# Swaps in an antibody Fv against a Nitrososphaerota sulfurtransferase

Target sulfurtransferase: MANKVTSKELRDRKYQYMFVDVREADELEKGKIDGAVHMPLGQLIRKARHDELKDLKRKKICTYCSGGYRGNMAADELNNQGFDAVTIEGGYSAWKDGEETKRDNNSIE

Starting Fv, numbered sequentially along each chain: VH: QVQLVQSGAEVKKPGASVKVSCKAFGYTFTSHYIHWVRQAPGQGLEWVGWINPKDGDTKYAQKFQGRVTMTRDTSISTAYMELSRLRSDDTAVYYCARTLSSDSAAPWAVWGQGTMVTVSS VL: DIQMTQSPSSVSASVGDRVTIACRASQDIVYIINWYQQRPGKAPQLLIYAADKLHSGVPSRFSGSGSGTDFTLTINSLQPEDFATYYCQQGEQSPLTFGGGTKLEIK

The two are predicted to dock like this:
């Protein structure tokens, strides 16, 4: 399980992370975290497994999606591949609202 | 109890439109995505698209782009799917389904009972 | 588009049997493969999500496995209520797509 970090903590330390948006391209039309790199979930994981992201191993990575489901999967897989990854608790929705969902299932139990 | 209740069966002629409703109970309507899926008689399942009730954002399968419109009314916790320029091969049961979490990619644990739409001349 | 190919399209089995249903994707799927059960005249119900995770309330005789392009649903010790149609579904890339279904019938 990847570490989940609140949007508040991430905003306080924003420049310490490379944000990676793992949504599909058209979801970004309604907004994204400023400066985030876009890499859909499947692309990110395939590249990580094929050692195509070596340069990112030196960075603290924060993956995110709309509600946390895909972001958590991405961070967990990146950590299995030796990266230093976290995800936003509650995803981009929580980032926009400045609040978090306490139940993480979004939060699929 | 979390539940989705859909409008009743409809019979339409080719060229008409149909609007199916899906009323949500037992949870905060704007907190989860609603997907629409159809099933022709004796056939498999086909994804039509999704709506985010929070902001009204939608995504449609390309095959339906231009003929389908998904909307919602948050004051009555109801999602709608309207399909226009109906053809006989649009005859199907149409389901609404809610995601398990607030992400559009989450699996669909809660399904409506289905609405039969029959298109015949 | 990612095509999902299910096999077999139908299978006859007896109560107590073990059944395996296969689902093949036209390109790699990493995590978002779901399995649904549909009894006649009913809406589908979620069984397995994320390839191998059991949805709440689903009996442990159901299991999912696989990676890449090849995924399976296994039902151990079939019960009378398991005679239904089963669909795999990829949720990783739009348009979301389903397998053609596998109808499980009483022998």
């Amino acid at each position: 399980m990847a570490n989940k970090v609140t949007s508040k903590e991430l905003r306080d330390r924003k420049y310490q992370y490379m944000f990676v948006d793992v949504r599909e391209a058209d979801e970004l039309e309604k907004g994204k975290i400023d400066g985030a790199v876009h890499m859909p979930l499947g692309q990110l994981i395939r590249k990580a497994r094929h050692d195509e992201l070596k340069d990112l191993k030196r960075k603290k990575i924060c993956t995110y999606c709309s509600g946390g489901y895909r972001g958590n999967m991405a961070a967990d897989e990146l950590n299995n591949q030796g990266f230093d990854a976290v995800t936003i608790e509650g995803g981009y929705s929580a980032w926009k609202d400045g609040e978090e969902t306490k139940r993480d299932n979004n939060s699929i139990e | 109890q979390v539940q989705l209740v859909q409008s009743g069966a409809e019979v339409k002629k080719p060229g008409a439109s149909v609007k199916v409703s899906c009323k949500a109970f037992g949870y905060t309507f704007t907190s989860h995505y609603i997907h629409w899926v159809r099933q022709a008689p004796g056939q498999g399942l086909e994804w039509v698209g999704w709506i985010n009730p929070k902001d009204g954002d939608t995504k449609y399968a390309q095959k339906f782009q231009g003929r389908v419109t998904m909307t919602r009314d948050t004051s009555i916790s109801t999602a709608y799917m309207e399909l226009s320029r109906l053809r006989s091969d649009d005859t199907a049961v149409y389901y609404c389904a809610r995601t398990l979490s607030s992400d559009s990619a989450a699996p669909w644990a809660v399904w409506g009972q289905g609405t039969m739409v029959t298109v015949s001349s | 588009d990612i095509q999902m190919t299910q096999s077999p399209s139908s299978v006859s089995a007896s109560v107590g049997d073990r059944v395996t249903i296969a689902c093949r994707a036209s390109q790699d799927i990493v995590y978002i493969i779901n399995w649904y059960q549909q009894r006649p005249g009913k809406a589908p119900q979620l069984l397995i999500y994320a390839a191998d995770k059991l949805h709440s309330g689903v009996p442990s005789r159901f299991s999912g496995s696989g990676s890449g392009t090849d995924f399976t649903l296994t039902i151990n010790s079939l019960q009378p209520e398991d005679f239904a149609t089963y669909y795999c579904q990829q949720g990783e890339q739009s348009p979301l797509t389903f397998g053609g279904g596998t109808k499980l019938e009483i022998k």

All structures and binding changes here are computed predictions, not bench measurements.

## Candidate 1: VL Q93->R

VL Q93, in CDR-L3, only grazes target E24. Upon the swap, the complex is predicted to form far more readily, and this candidate becomes the template.

VL R93 sits near the like-charged target R46, so its own contacts do not explain the gain. The effect may be indirect: VH S104 gains a hydrogen bond to target E27, and VH D103 rearranges its contacts.

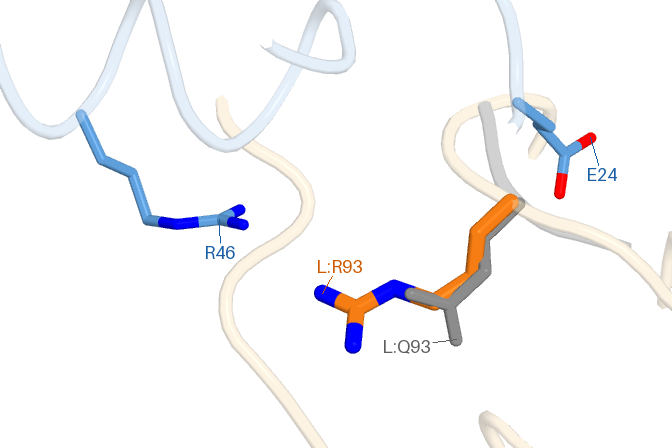
VL Q93->R near target E24 and R46, with the old side chain gray, the new one orange and target residues blue. Dashes in these pictures mark polar contacts in a single prediction; the description keeps to bonds found in a majority of the models.

## Candidate 2: VH P107->F / VL S94->E

VH P107 (CDR-H3) rests on target Y69, and VL S94 (CDR-L3) hydrogen-bonds to target E24 through backbone and side chain. Predicted call: greatly reduces binding. The template stays.

No reliable binding geometry emerges. Losing proline's rigidity or placing an acid beside target E24 could each be responsible.

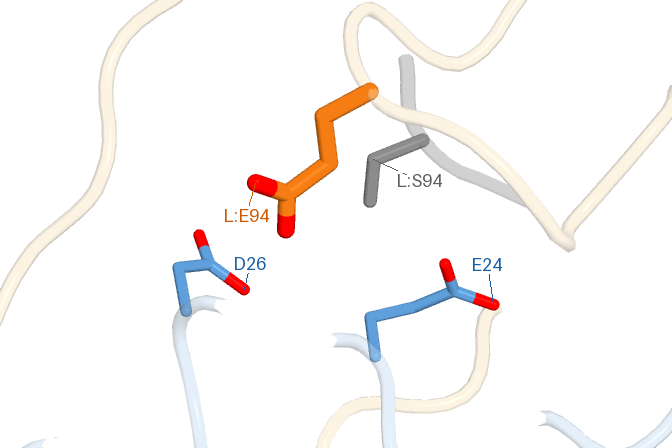
VL S94->E with target E24 and D26.

## Candidate 3: VH S102->F / VL I32->L

VH S102 (CDR-H3) hydrogen-bonds to the backbone of target G67, while VL I32 (CDR-L1) lies against target L41 and M73. The pair is predicted to strengthen binding, and both swaps enter the template.

VH F102 has a backbone hydrogen bond with target G67 and presses against target G67 and S93. VL L32 keeps the same partners. VH Y33 gains a hydrogen bond to target S66 as VH D103 loses one. The ring's added surface plausibly helps, though neither swap is isolated.

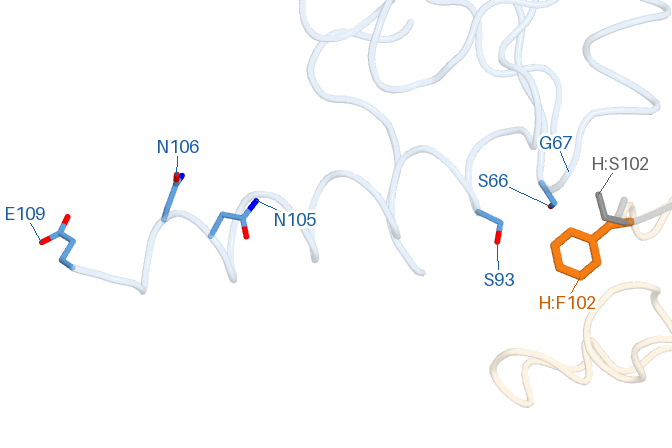
VH S102->F with target S66, G67 and S93.

## Candidate 4: VL L32->A / VL Y49->H

VL L32 contacts target L41 and M73, and framework residue VL Y49 just brushes target Y69. With these swaps, modelled binding weakens sharply. Neither is kept.

VL H49 hydrogen-bonds to target Y69, but VL A32 no longer reaches target L41, and VH hydrogen bonds to target S66 and R70 disappear. Poorer coverage of the hydrophobic patch is a likely contributor.

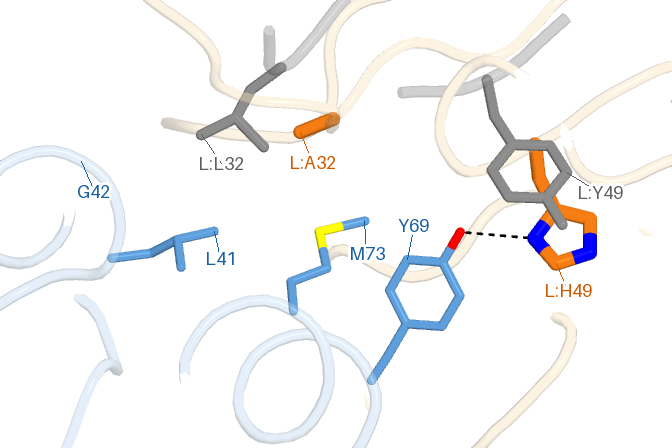
VL L32->A / VL Y49->H with target L41, Y69 and M73.

## Candidate 5: VH F102->Y / VH A106->W

In CDR-H3, VH F102 meets target G67 and S93, and VH A106 meets target Y69. For this binder, the pair is expected to hinder binding severely, so the template stands.

The Fv cannot be placed with confidence. Tryptophan may be too bulky beside target Y69, but this candidate cannot separate the swaps.

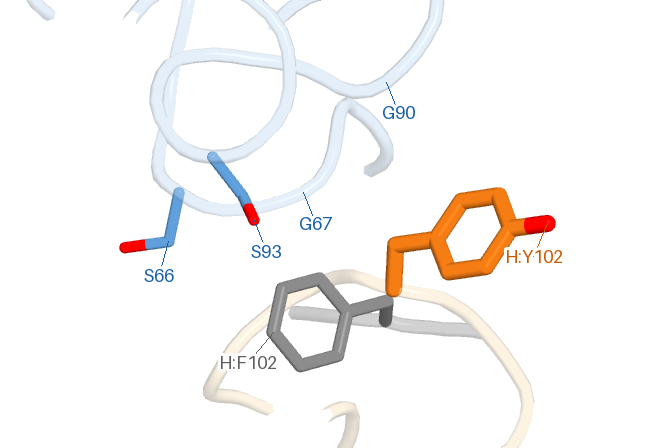
VH F102->Y with target S66, G67, G90 and S93.

## Candidate 6: VH F102->N / VL S94->G

VH F102 covers target G67 and S93, and VL S94 hydrogen-bonds to target E24. With both replaced, predicted affinity decreases. The template is unchanged.

The backbone hydrogen bonds survive, but VH N102 misses target S93 and VL G94 has no hydroxyl for target E24. Either side-chain loss could account for the drop.

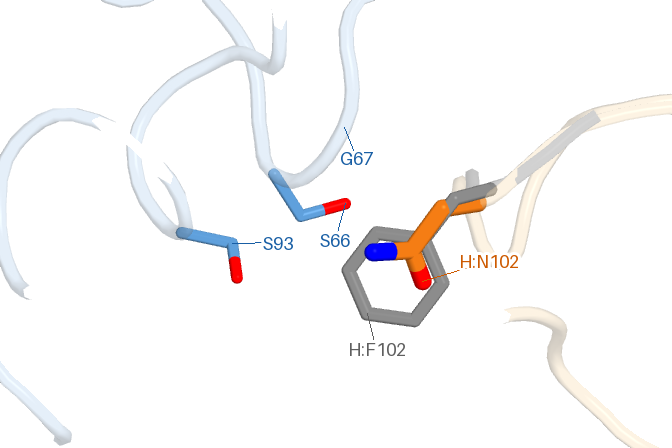
VH F102->N with target S66, G67 and S93.

## Candidate 7: VH A106->L / VL D28->L

VH A106 touches target Y69. VL D28 (CDR-L1) lies against target R46 and hydrogen-bonds to it through its own backbone. Upon these swaps, the modelled complex forms far less readily, and both are dropped.

The pose is uncertain. Crowding at target Y69 is a possible cause, as is removing an acid near target R46.

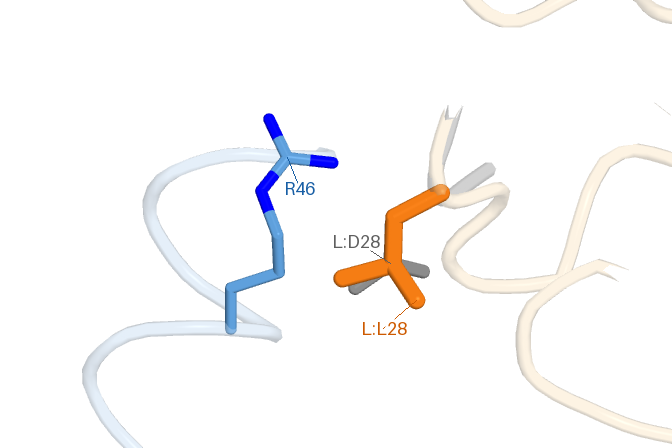
VL D28->L overlaid on the template's pose, with target R46.

## Candidate 8: VH D103->V / VL D28->W

VH D103 (CDR-H3) nestles against target Y69 and R70, forming a salt bridge with the latter. VL D28 contacts target R46. Predicted call: much weaker binding, leaving the template in place.

There is no dependable structure to inspect. Both swaps remove an acid beside a target arginine, which probably costs charge complementarity.

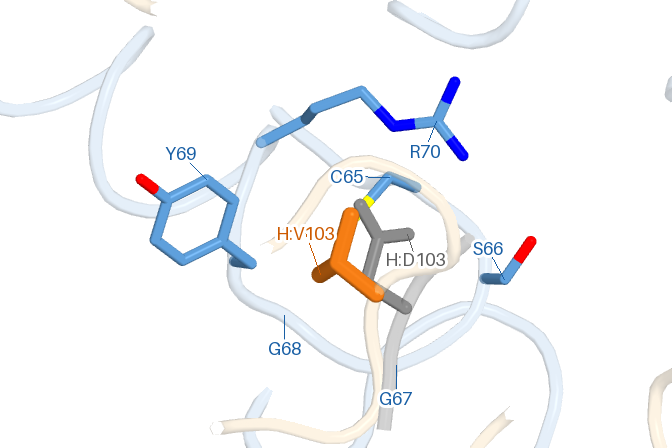
VH D103->V overlaid on the template's pose, with target C65 through R70.

## Candidate 9: VH D103->E / VL R93->E

VH D103 pairs with target R70, and VL R93 sits close to target R46. The swaps are predicted to weaken binding greatly and are not carried forward.

VH E103 keeps the salt bridge and hydrogen-bonds to the backbone of target S66, G67 and G68, but approaches the acidic target E27. VL E93 only skims target E24, and VH F102 loses its packing against target G67. Repulsion and disturbed neighbors may outweigh the new bonds.

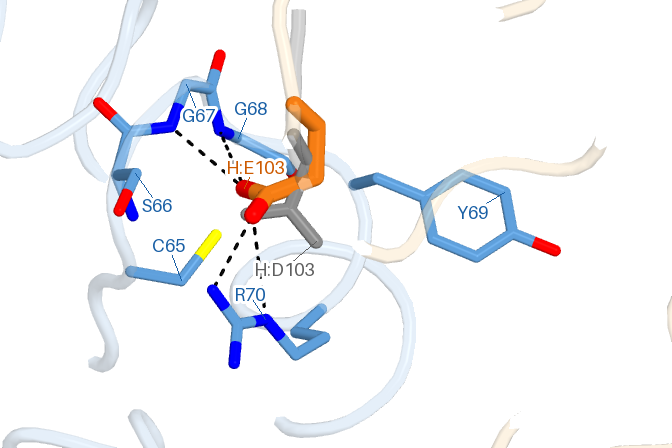
VH D103->E with target C65 through R70.

## Candidate 10: VH F102->Y / VL E92->D

VH F102 contacts target G67 and S93. VL E92 (CDR-L3) leans on target G42 and forms a salt bridge with target R46. When the pair is applied, computed binding persists about unchanged, and the template is retained.

VH Y102 keeps the backbone bond and lies against target S66 and S93. VL D92 leaves target G42 but preserves the salt bridge. Both conservative swaps appear tolerated, which points toward VH A106->W as the trouble in candidate 5.

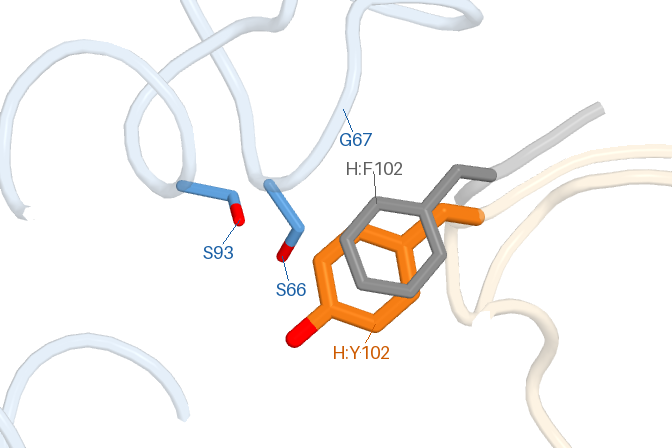
VH F102->Y with target S66, G67 and S93.

## Candidate 11: VH D103->Y

VH D103, against target Y69 and R70, now changes alone. The swap is predicted to hinder binding severely and is discarded.

No trustworthy pose results. Tyrosine cannot supply the salt bridge and may not fit the space.

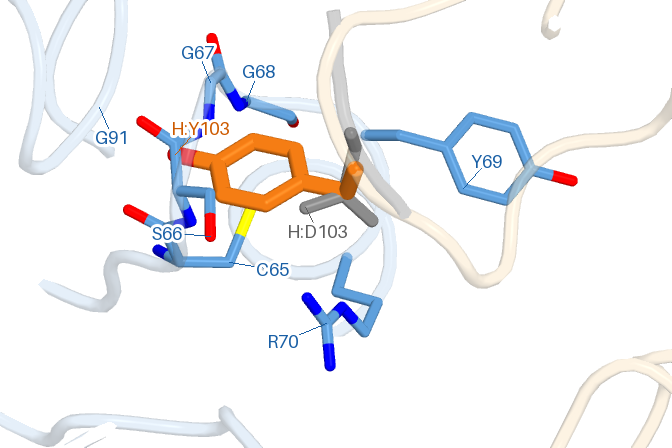
VH D103->Y overlaid on the template's pose, with target C65 through R70 and G91.

## Candidate 12: VH D103->W

The same aspartate, partner of target R70, becomes tryptophan. In that event, affinity is expected to fall steeply. The template keeps VH D103.

Placement is again unresolved, consistent with a site that prefers a compact acid to a large neutral ring.

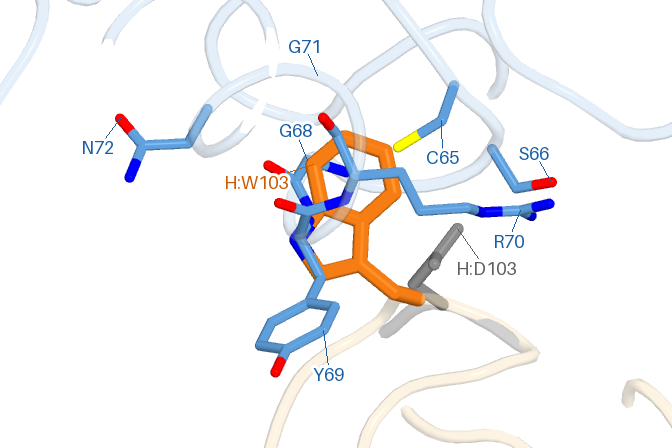
VH D103->W overlaid on the template's pose, with target C65, S66, Y69 and R70.

## Candidate 13: VH A106->Y / VH P107->Y

Both small CDR-H3 residues sit against target Y69. Upon their replacement, the complex is predicted to form far less readily, and the template holds.

The contacts are too uncertain to read. As with earlier enlargements here, crowding or a reshaped loop is plausible.

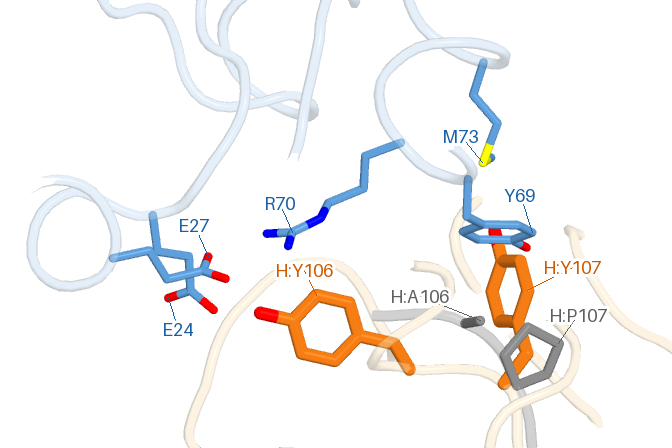
VH A106->Y / VH P107->Y overlaid on the template's pose, with target Y69, R70 and M73.

## Candidate 14: VH A105->M / VL G91->A

VH A105 (CDR-H3) touches target R70, while VL G91 (CDR-L3) has no lasting target contact. Predicted call: enhances binding. Both swaps join the template.

VH M105 reaches target E24 as well as R70, and VL Y49 settles against target Y69. Flexible methionine may fill spare room. VL A91 makes no consistent contact but could contribute by stiffening its loop.

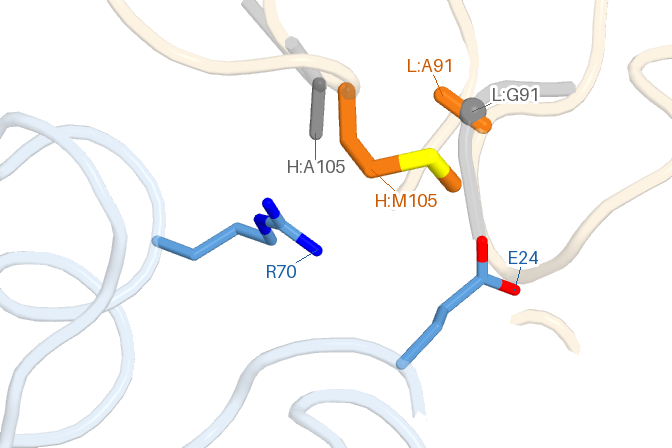
VH A105->M / VL G91->A with target E24 and R70.

## Candidate 15: VL Y49->H / VL E92->I

VL Y49 rests on target Y69, and VL E92 contacts target G42 and pairs with target R46. The swaps are predicted to weaken binding, so neither is adopted.

VL H49 stays against target Y69 and adds a hydrogen bond. VL I92 retains target G42 but loses the salt bridge, and VL D28 also lets go of target R46. Releasing that arginine is a likely cost, although VL H49 appears in both this candidate and candidate 4 and may share the blame.

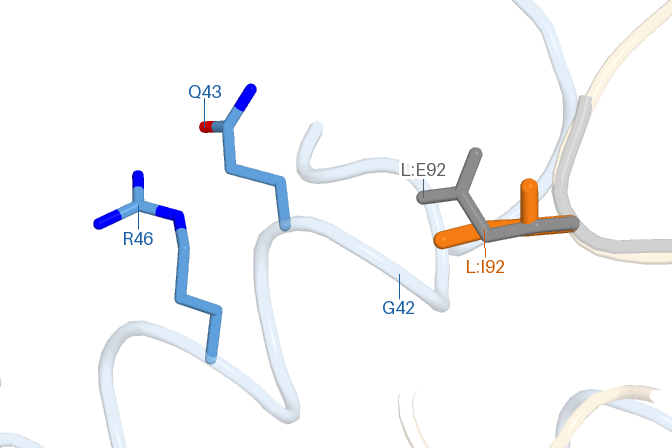
VL E92->I with target G42, Q43 and R46.

## Candidate 16: VH D103->N / VL V30->Y

VH D103 pairs with target R70, and VL V30 (CDR-L1) touches target I45. When both are swapped, modelled binding weakens drastically. The template stays.

No convincing pose is found. Asparagine keeps aspartate's size without its charge, suggesting that charge matters, but tyrosine could also crowd target I45.

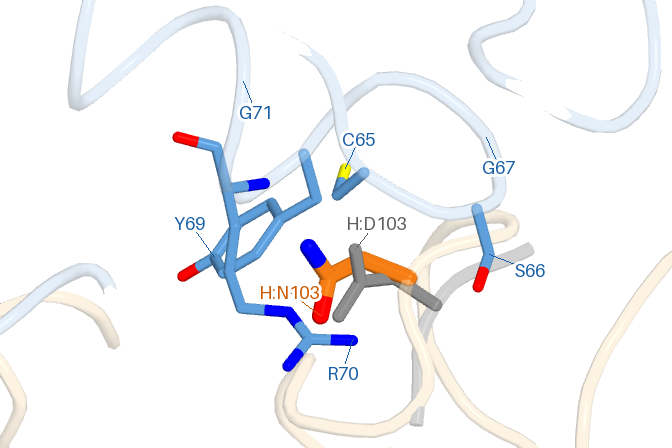
VH D103->N overlaid on the template's pose, with target S66, G67, Y69 and R70.

## The final design and what the predictions favor

Candidate 14 is the best overall, with far stronger predicted binding than the start. It carries VH S102->F / VH A105->M / VL I32->L / VL G91->A / VL Q93->R.

Final sequences: VH: QVQLVQSGAEVKKPGASVKVSCKAFGYTFTSHYIHWVRQAPGQGLEWVGWINPKDGDTKYAQKFQGRVTMTRDTSISTAYMELSRLRSDDTAVYYCARTLSFDSMAPWAVWGQGTMVTVSS VL: DIQMTQSPSSVSASVGDRVTIACRASQDIVYLINWYQQRPGKAPQLLIYAADKLHSGVPSRFSGSGSGTDFTLTINSLQPEDFATYYCQQAERSPLTFGGGTKLEIK

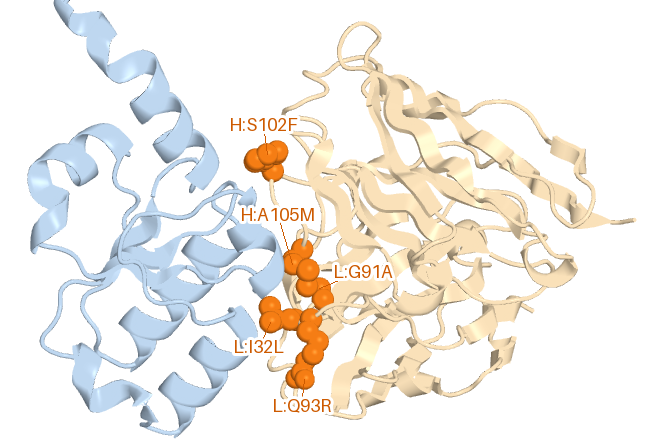
The final complex, target pale blue and binder pale orange, with side chains that differ from the start as orange spheres.

The predictions favor a CDR-H3 fitted closely to target S66 through R70: an aromatic ring at VH 102, aspartate at VH 103, methionine at VH 105 (tested only with VL A91), and small residues at VH 106 and 107. At the edge, VH K54 and K59 pair with target acids, though neither is varied.

On VL, they favor leucine at 32 against target L41 and M73, an acid at 92 for target R46, and serine at 94 for target E24. Arginine at VL 93 is the only gain isolated to one swap, and its cause remains unclear.

The clearest thing to avoid is a large aromatic at VH 103, and every other replacement tried there, even glutamate, also belongs to a much poorer candidate. Paired swaps argue more tentatively against enlarging VH 106 or 107, shrinking VL 32, making VL 28 hydrophobic, or placing histidine at VL 49.